# Substitutions in a minibinder against a Pedobacter DUF2116 protein

The target was a DUF2116 family Zn-ribbon domain-containing protein from Pedobacter, possibly a single domain of it.

Target sequence: MGNCLDCGKKLSGRLDKKFCDDYCRGHYNNELNKNKNTALKEINSILKKNAAILQKLEEKGVTKLTQQMLIVAGFDFNFFTHQLSGQAGEVYNCCYNYGYCFVTENELVLKVIGDRNKF

Starting minibinder: QLEEFRRRFAAVPDDGLPELLAEFLEFFIEAAAGEGNFPPPEVRERAKEELAEEFERDPTGETAEQLAALKDDEANARLILEIGRRYARRNQ

Computed backbone of the complex, before any changes:
């Protein structure tokens, strides 16, 4: 015997009962799905912002810069979609089809990764 | 807010350029930061200081061009580049 997972009221009846009624069950499940969708949107928003920053720089012909420039542009280094190895074995972090590779602790180079039209 | 910087830029003497640059970079960075606390404030402050130092060291160089490239607004991009050119003339 416990409390409703949605509204917190004391439950009666079966020992394994989780909700007062169909309304509480539906509301609880909708809130769970809403929270999951919110987290996905937040992560996608960060990745899209990162990619847009890299895209702007590439479109203006920028191929080498410091991480400070990306920091002030609002780039979040904790978020990328995947990693690729370059021809010399260097590691590119990729936000969708826009990659960057650190060549020193503070300097990085940008690269447009081939066609990734599946996204 | 851009019109305020343009007015101040037109009126500022050369010895006031460092302060104007610092305020413009702050305005620029706040507009780009988005919502939330990332990056942490101390990281942002250090990055701003380092970019200002780099800009002052080479005001028509890559830092100025990259800052301009990050702006969608042509007027903001032109202002960054004009501040850089004036800085370069001041240093001659």
């Amino acid at each position: 015997m416990g409390n409703c997972l949605d509204c917190g009221k004391k439950l009666s009846g079966r020992l394994d009962k989780k909700f007062c009624d169909d309304y509480c069950r539906g509301h609880y499940n909708n809130e769970l799905n809403k929270n999951k969708n919110t987290a996905l949107k937040e992560i996608n928003s960060i990745l899209k912002k990162n990619a847009a920053i890299l895209q702007k720089l590439e479109e203006k012909g920028v191929t080498k810069l410091t991480q400070q420039m990306l920091i002030v542009a609002g780039f979040d280094f904790n978020f990328f979609t995947h990693q690729l190895s370059g021809q010399a074995g260097e590691v590119y972090n990729c936000c969708y089809n826009y990659g960057y590779c650190f060549v020193t602790e503070n300097e990085l180079v940008l690269k447009v990764i081939g066609d990734r039209n599946k996204f | 807010q851009l019109e305020e910087f343009r007015r101040r830029f037109a009126a500022v003497p050369d010895d006031g350029l460092p302060e104007l640059l610092a305020e413009f970079l702050e305005f620029f960075i706040e507009a780009a930061a988005g919502e939330g606390n990332f990056p942490p404030p101390e990281v942002r402050e250090r990055a701003k200081e380092e970019l200002a130092e780099e800009f002052e060291r080479d005001p028509t160089g890559e830092t100025a061009e990259q800052l301009a490239a990050l702006k969608d607004d042509e007027a903001n991009a032109r202002l960054i580049l004009e501040i850089g050119r004036r800085y370069a003339r001041r240093n001659q």

Every structure and effect on binding below is a computed estimate, and none was measured.

## 1. I29K

The first variant, I29K in the binder's second helix, was predicted to weaken binding severely. I29 had rested against V72 on a target helix, and with lysine there the complex could no longer be placed reliably. Isoleucine and valine make a natural hydrophobic pair, whereas lysine probably brought a charge to a spot with nothing to compensate for it. The starting sequence remained the working design.

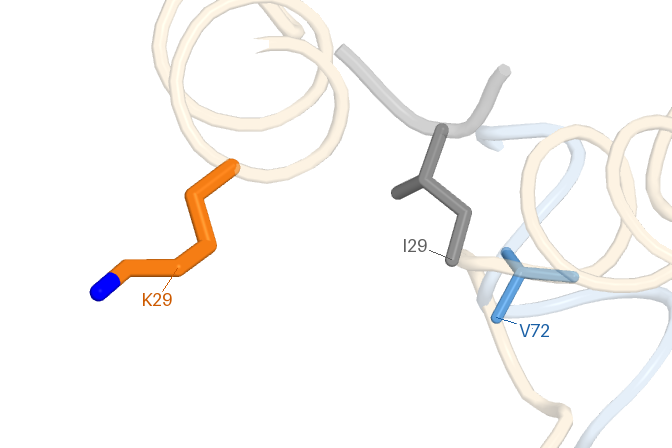
I29K laid onto the earlier design's pose beside target V72, with the old side chain gray, the new one orange and the target blue. The close-ups each come from a single predicted structure, whose polar contacts are dashed; the discussion ignores those that don't recur across predictions.

## 2. I29V and A69L

Combining I29V with A69L, in helix 4, left predicted binding about level. The smaller valine still reached target V72, and leucine lay against target K60 as alanine had. Together with the first variant, this suggested that position 29 needed hydrophobic character more than an exact size, although the two substitutions could have masked each other. Neither was kept.

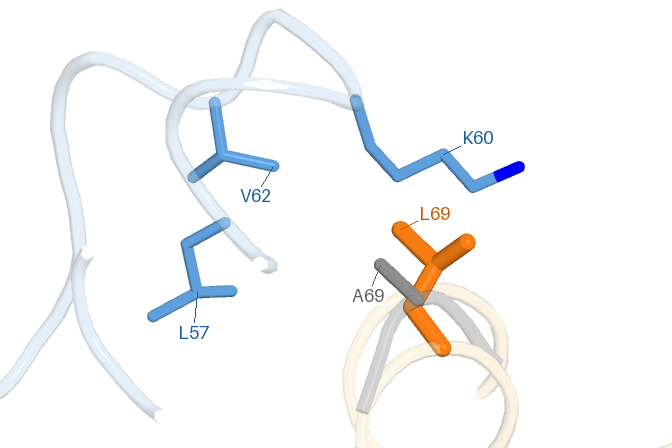
A69L with target L57, K60 and V62.

## 3. T63L

T63L, in helix 4, gave a better predicted binder. Like threonine, leucine only grazed target M69, so its own contact did not explain the gain.

The binder shifted as a whole. Its E26 came against target V72, and its I29 reached target M69 and A73. In exchange, binder L67, A69 and L70 lost touch with target M69, K60 and L57, respectively. The benefit may have come from this closer seating of helix 2. The variant became the working design.

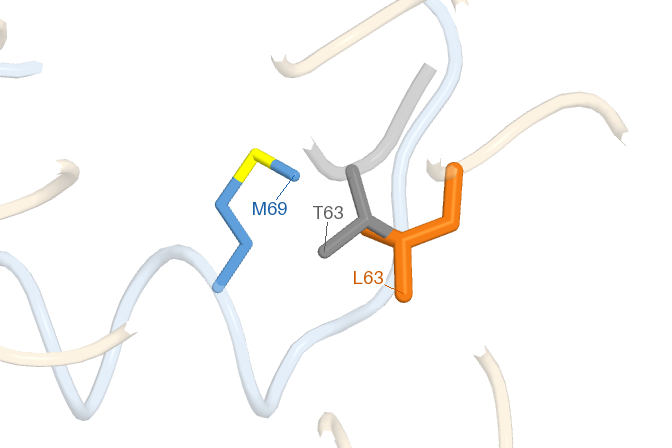
T63L next to target M69.

## 4. L25A

With L25A in helix 2, the design ranked far lower. L25 had made only glancing contact with target V72, yet shortening it left no dependable model of the complex. So slight a contact hardly accounted for the loss. The leucine may instead have supported the binder's own helical packing, which a lone methyl group could not do. L25 stayed.

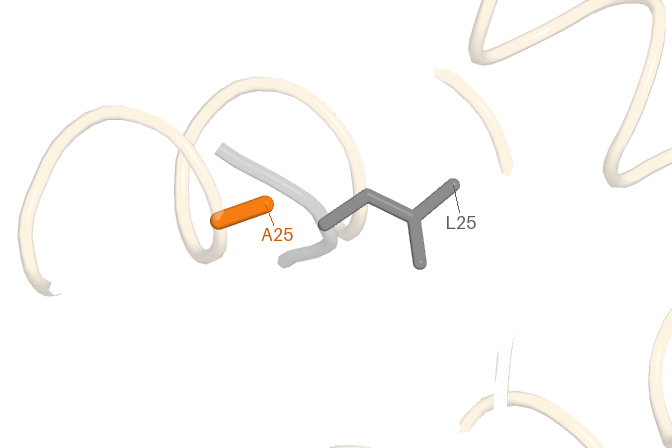
L25A, with no target residue near enough to be drawn.

## 5. E26R and E35L

The predicted effect of E26R in helix 2, paired with E35L in the following loop, was strongly negative. E26 had touched target V72, while E35 had lain along target K49, A52 and I53 and formed a salt bridge with K56. The variant had no convincing bound arrangement.

Leucine could not replace that salt bridge, and arginine added positive charge to a binder facing a lysine-rich helix. Either might have been responsible, and both were dropped.

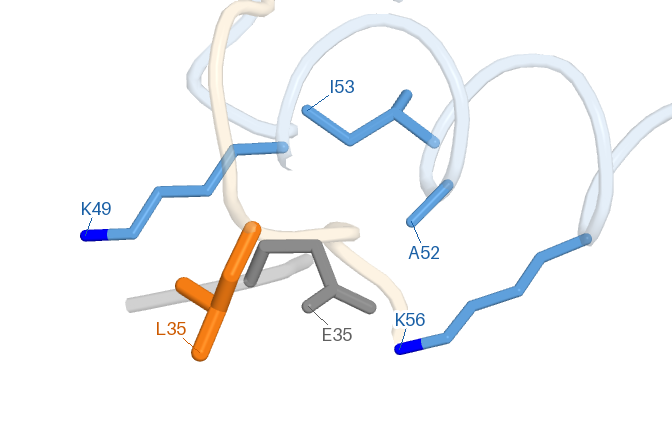
E35L laid onto the earlier design's pose, with target K49, A52, I53 and K56.

## 6. A47E and L51Y

A47E and L51Y, a turn apart in helix 3, made a much poorer predicted binder. A47 had fitted against target Q68 and I71, and L51 against Q68, M69 and V72. After the substitutions, the binder's position on the target was uncertain.

A carboxylate beside I71 and a bulky phenol beside M69 and V72 could each have disrupted this largely nonpolar fit, but the pair did not separate their effects. The working design was unchanged.

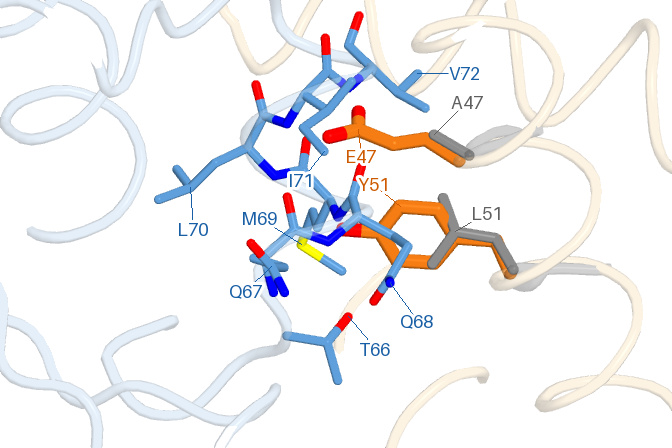
L51Y and A47E laid onto the earlier design's pose, with the target stretch from T66 to V72.

## 7. F28L and K71Y

F28L in helix 2, together with K71Y in the loop after helix 4, was predicted to strengthen binding greatly. Neither original residue had kept a steady contact with the target. Now L28 met target V72, and Y71 made a backbone hydrogen bond with target K60.

The pose moved again. Binder A32 gained a backbone hydrogen bond to target K49 and contact with A73, and binder E54 hydrogen-bonded to target T66. Binder E26 left target V72, and I29 left M69 and A73.

Leucine may have fitted beside V72 more easily than the rigid phenyl ring, and removing K71 may have eased repulsion from the target's lysines. Neither substitution could be credited alone. Both joined L63 in the working design.

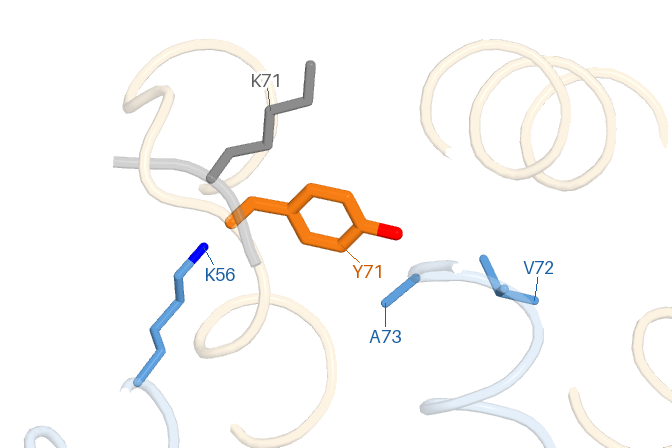
K71Y, with the old binder laid onto the new pose and target K56, V72 and A73 drawn.

## 8. A47V and L63Y

The variant carrying A47V in helix 3 and L63Y in helix 4 ranked about the same as the working design. Valine preserved alanine's contacts with target Q68 and I71. Tyrosine stayed against target M69 and added a hydrogen bond to T66, while binder E54 lost its hold on that threonine.

Binder P39 replaced V43 against target I71, and binder E50 gained a hydrogen bond to Q68. These exchanges seemed to balance, and neither substitution was carried forward.

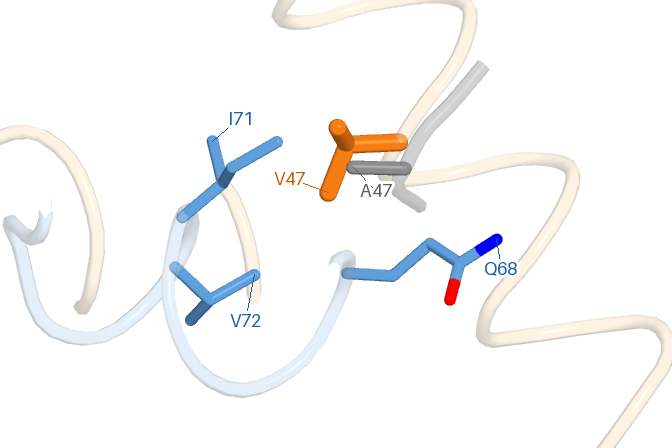
A47V with target Q68, I71 and V72.

## 9. L25M

L25M, in helix 2, had little effect on predicted binding. Methionine skimmed target V72 much as leucine had. Binder F38 and P39 picked up target G74 and I71, while binder L28 and A32 lost V72 and A73.

Since methionine was tolerated where alanine had not been, position 25 appeared to need a sizeable hydrophobic side chain, perhaps for the binder's own structure. Leucine was retained.

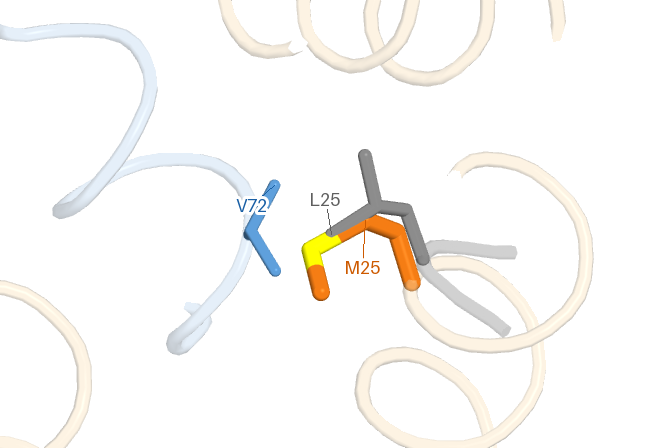
L25M near target V72.

## 10. A47S

The design ranked far lower with A47S in helix 3. Alanine had sat against target Q68 and I71, but the serine variant yielded no trustworthy docking.

Size was an unlikely cause, as the larger valine had been accommodated in variant 8. More plausibly, the hydroxyl was poorly satisfied against I71, and serine also favors helices less than alanine does. A preference for nonpolar residues would fit the earlier glutamate result too. A47 stayed.

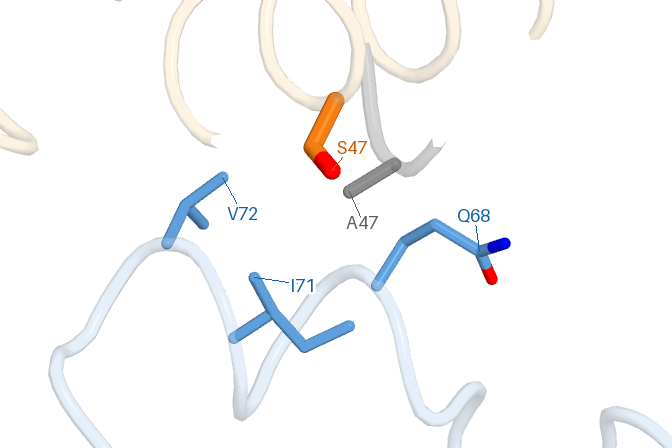
A47S with target Q68, I71 and V72.

## 11. E50N and A69I

E50N in helix 3 and A69I in helix 4 were together predicted to weaken binding sharply. Asparagine kept glutamate's contact with target Q68. Isoleucine spread across target K56, L57 and K60, but alanine's backbone hydrogen bond to K60 disappeared. So did the bond from binder Y71 to K60 and the contact between binder L28 and target V72.

The branched isoleucine may have displaced the end of helix 4, or asparagine may have destabilized helix 3. Touching more of the target had not helped, and the pair was discarded.

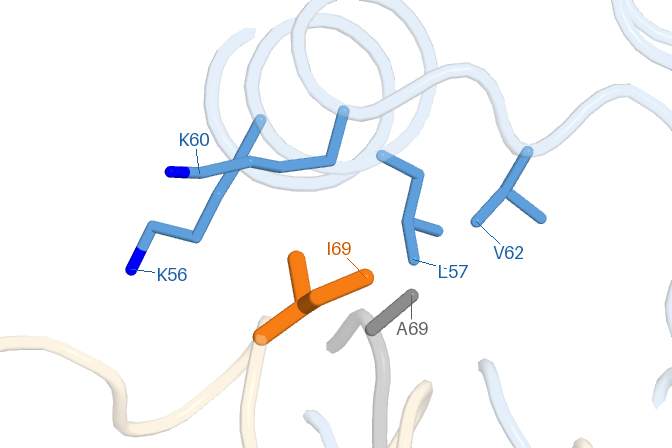
A69I with target K56, L57, K60 and V62.

## 12. E50R

E50R alone, in helix 3, produced a much poorer predicted binder. Arginine lay against target Q68 just as glutamate had, so the visible changes were elsewhere. Binder E54 lost its hydrogen bond and packing with target T66, and binder A32 left target A73, although P39 gained target I71.

In this background, the long cationic side chain may have disturbed E54, one helical turn away. The working design kept E50.

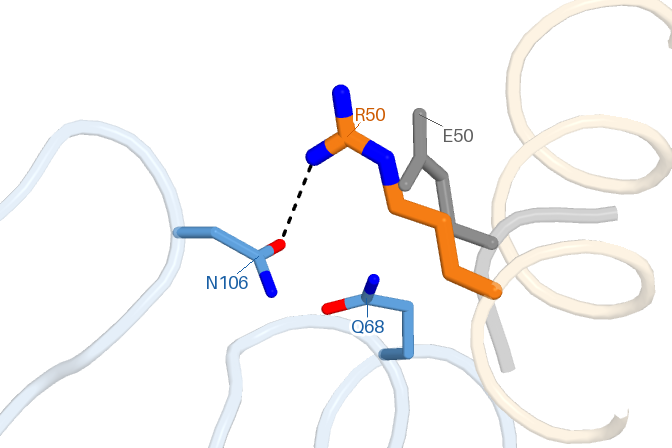
E50R with target Q68 and N106.

## 13. L63T

The predicted effect of L63T, which restored the starting residue in helix 4, was positive. Threonine maintained leucine's contact with target M69, and binder E54 now both touched and hydrogen-bonded to target Q68.

Leucine had been favored in variant 3, before F28L and K71Y arrived and the pose changed. In the newer arrangement, the smaller threonine may have let E54 settle closer to the target. The working design now carried T63, L28 and Y71.

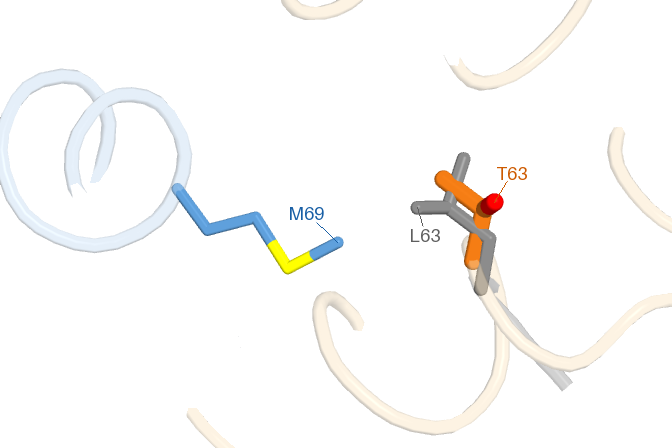
L63T next to target M69.

## 14. E50P

Introducing E50P into helix 3 was predicted to weaken binding substantially. Proline still touched target Q68, but binder E54 no longer packed against it. Binder T63 lost target M69, and Y71 lost its backbone hydrogen bond to K60, while binder Q66 gained target V62.

Proline lacks the amide hydrogen that a helix relies on, so a distortion of helix 3 could have spread across the interface. The substitution was not kept.

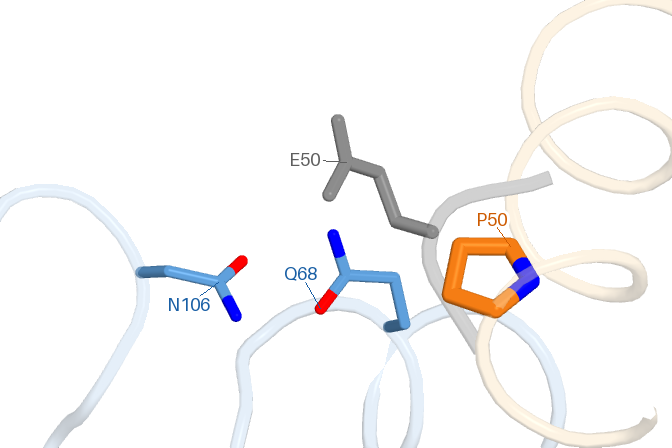
E50P with target Q68 and N106.

## 15. T63F

T63F, in helix 4, ranked far lower than the working design. Phenylalanine took over threonine's contact with target M69, but binder E54 lost its hydrogen bonds to target T66 and Q68, along with its packing against T66.

The ring may have crowded E54 away. Tyrosine had also displaced E54 from T66 in variant 8, but had supplied its own hydrogen bond there, which phenylalanine could not. T63 was retained.

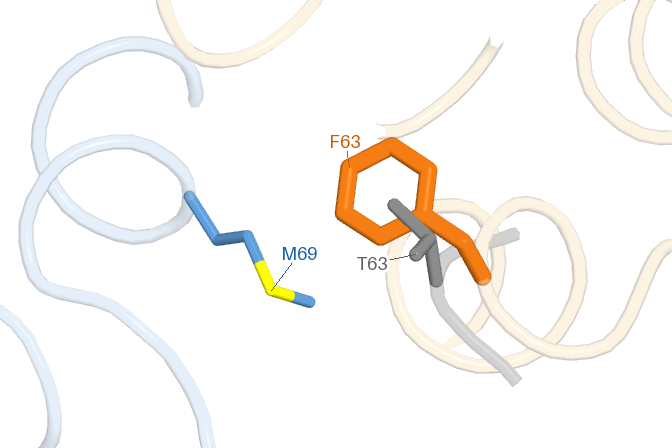
T63F next to target M69.

## 16. E54Q

Predicted binding was essentially unchanged by E54Q in helix 3. Glutamine preserved the hydrogen bonds to target T66 and Q68 and the packing against T66, giving up only the packing against Q68. Both partners are uncharged, so reach and hydrogen bonding apparently mattered more than a negative charge. The working design kept E54.

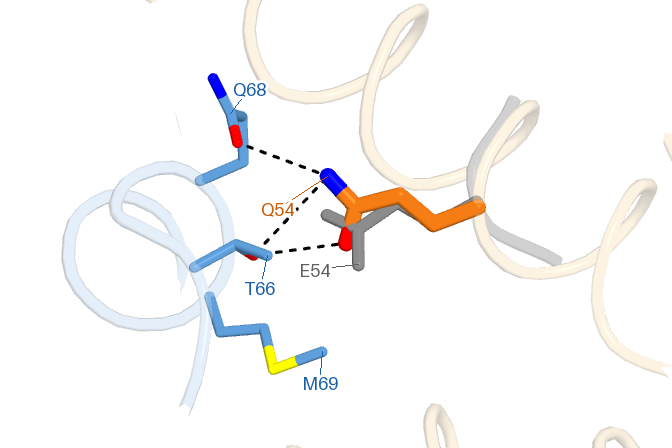
E54Q with target T66, Q68 and M69.

## 17. E50R

E50R, now made in the T63 background, ranked about level with the working design. Arginine kept the contact with target Q68 and extended to N106 in a target loop, touching it and forming a hydrogen bond.

The same substitution had been very costly alongside L63. This time E54 was not dislodged from T66, which, with the new bond, may explain the tolerance. With no net gain, it was not adopted.

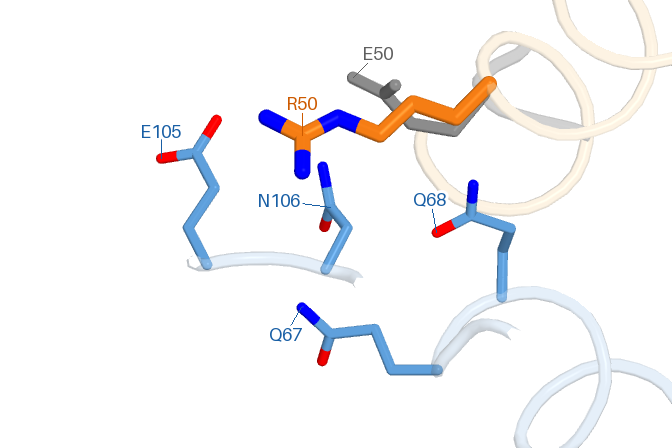
E50R with target Q67, Q68, E105 and N106.

## The final design and what the target favors

The best design was variant 13, a far better predicted binder than the start, with a confidently modelled interface. It differed from the starting sequence only by F28L and K71Y.

Final sequence: QLEEFRRRFAAVPDDGLPELLAEFLEFLIEAAAGEGNFPPPEVRERAKEELAEEFERDPTGETAEQLAALYDDEANARLILEIGRRYARRNQ

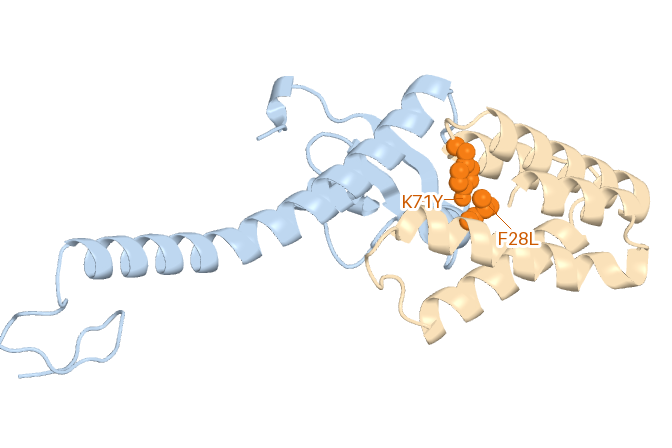
The final complex, with the target pale blue, the binder pale orange and the side chains that differ from the start as orange spheres.

The predictions favored nonpolar cover for the target's M69, I71, V72 and A73. Binder L28, I29, A32, V43, A47, L51, L67 and L70 supplied it, mostly with small or medium aliphatic side chains. Position 47 accepted alanine or valine, and position 25 needed hydrophobic bulk despite scarcely reaching the target.

Polar contacts bordered this patch. Target T66 and Q68 were well served by glutamate or glutamine at binder position 54, with a compact threonine at 63 preferred in the final pose. The target's lysines suited backbone hydrogen bonds, from binder A32 to K49, L70 to K56, and A69 and Y71 to K60, along with salt bridges from binder D72 to K56 and K60.

The predictions argued against lysine at binder position 29, alanine at 25, serine at 47, proline at 50 and phenylalanine at 63. Leucine at 63 and arginine at 50 depended on their background, so such choices are best reassessed whenever the rest of the binder changes.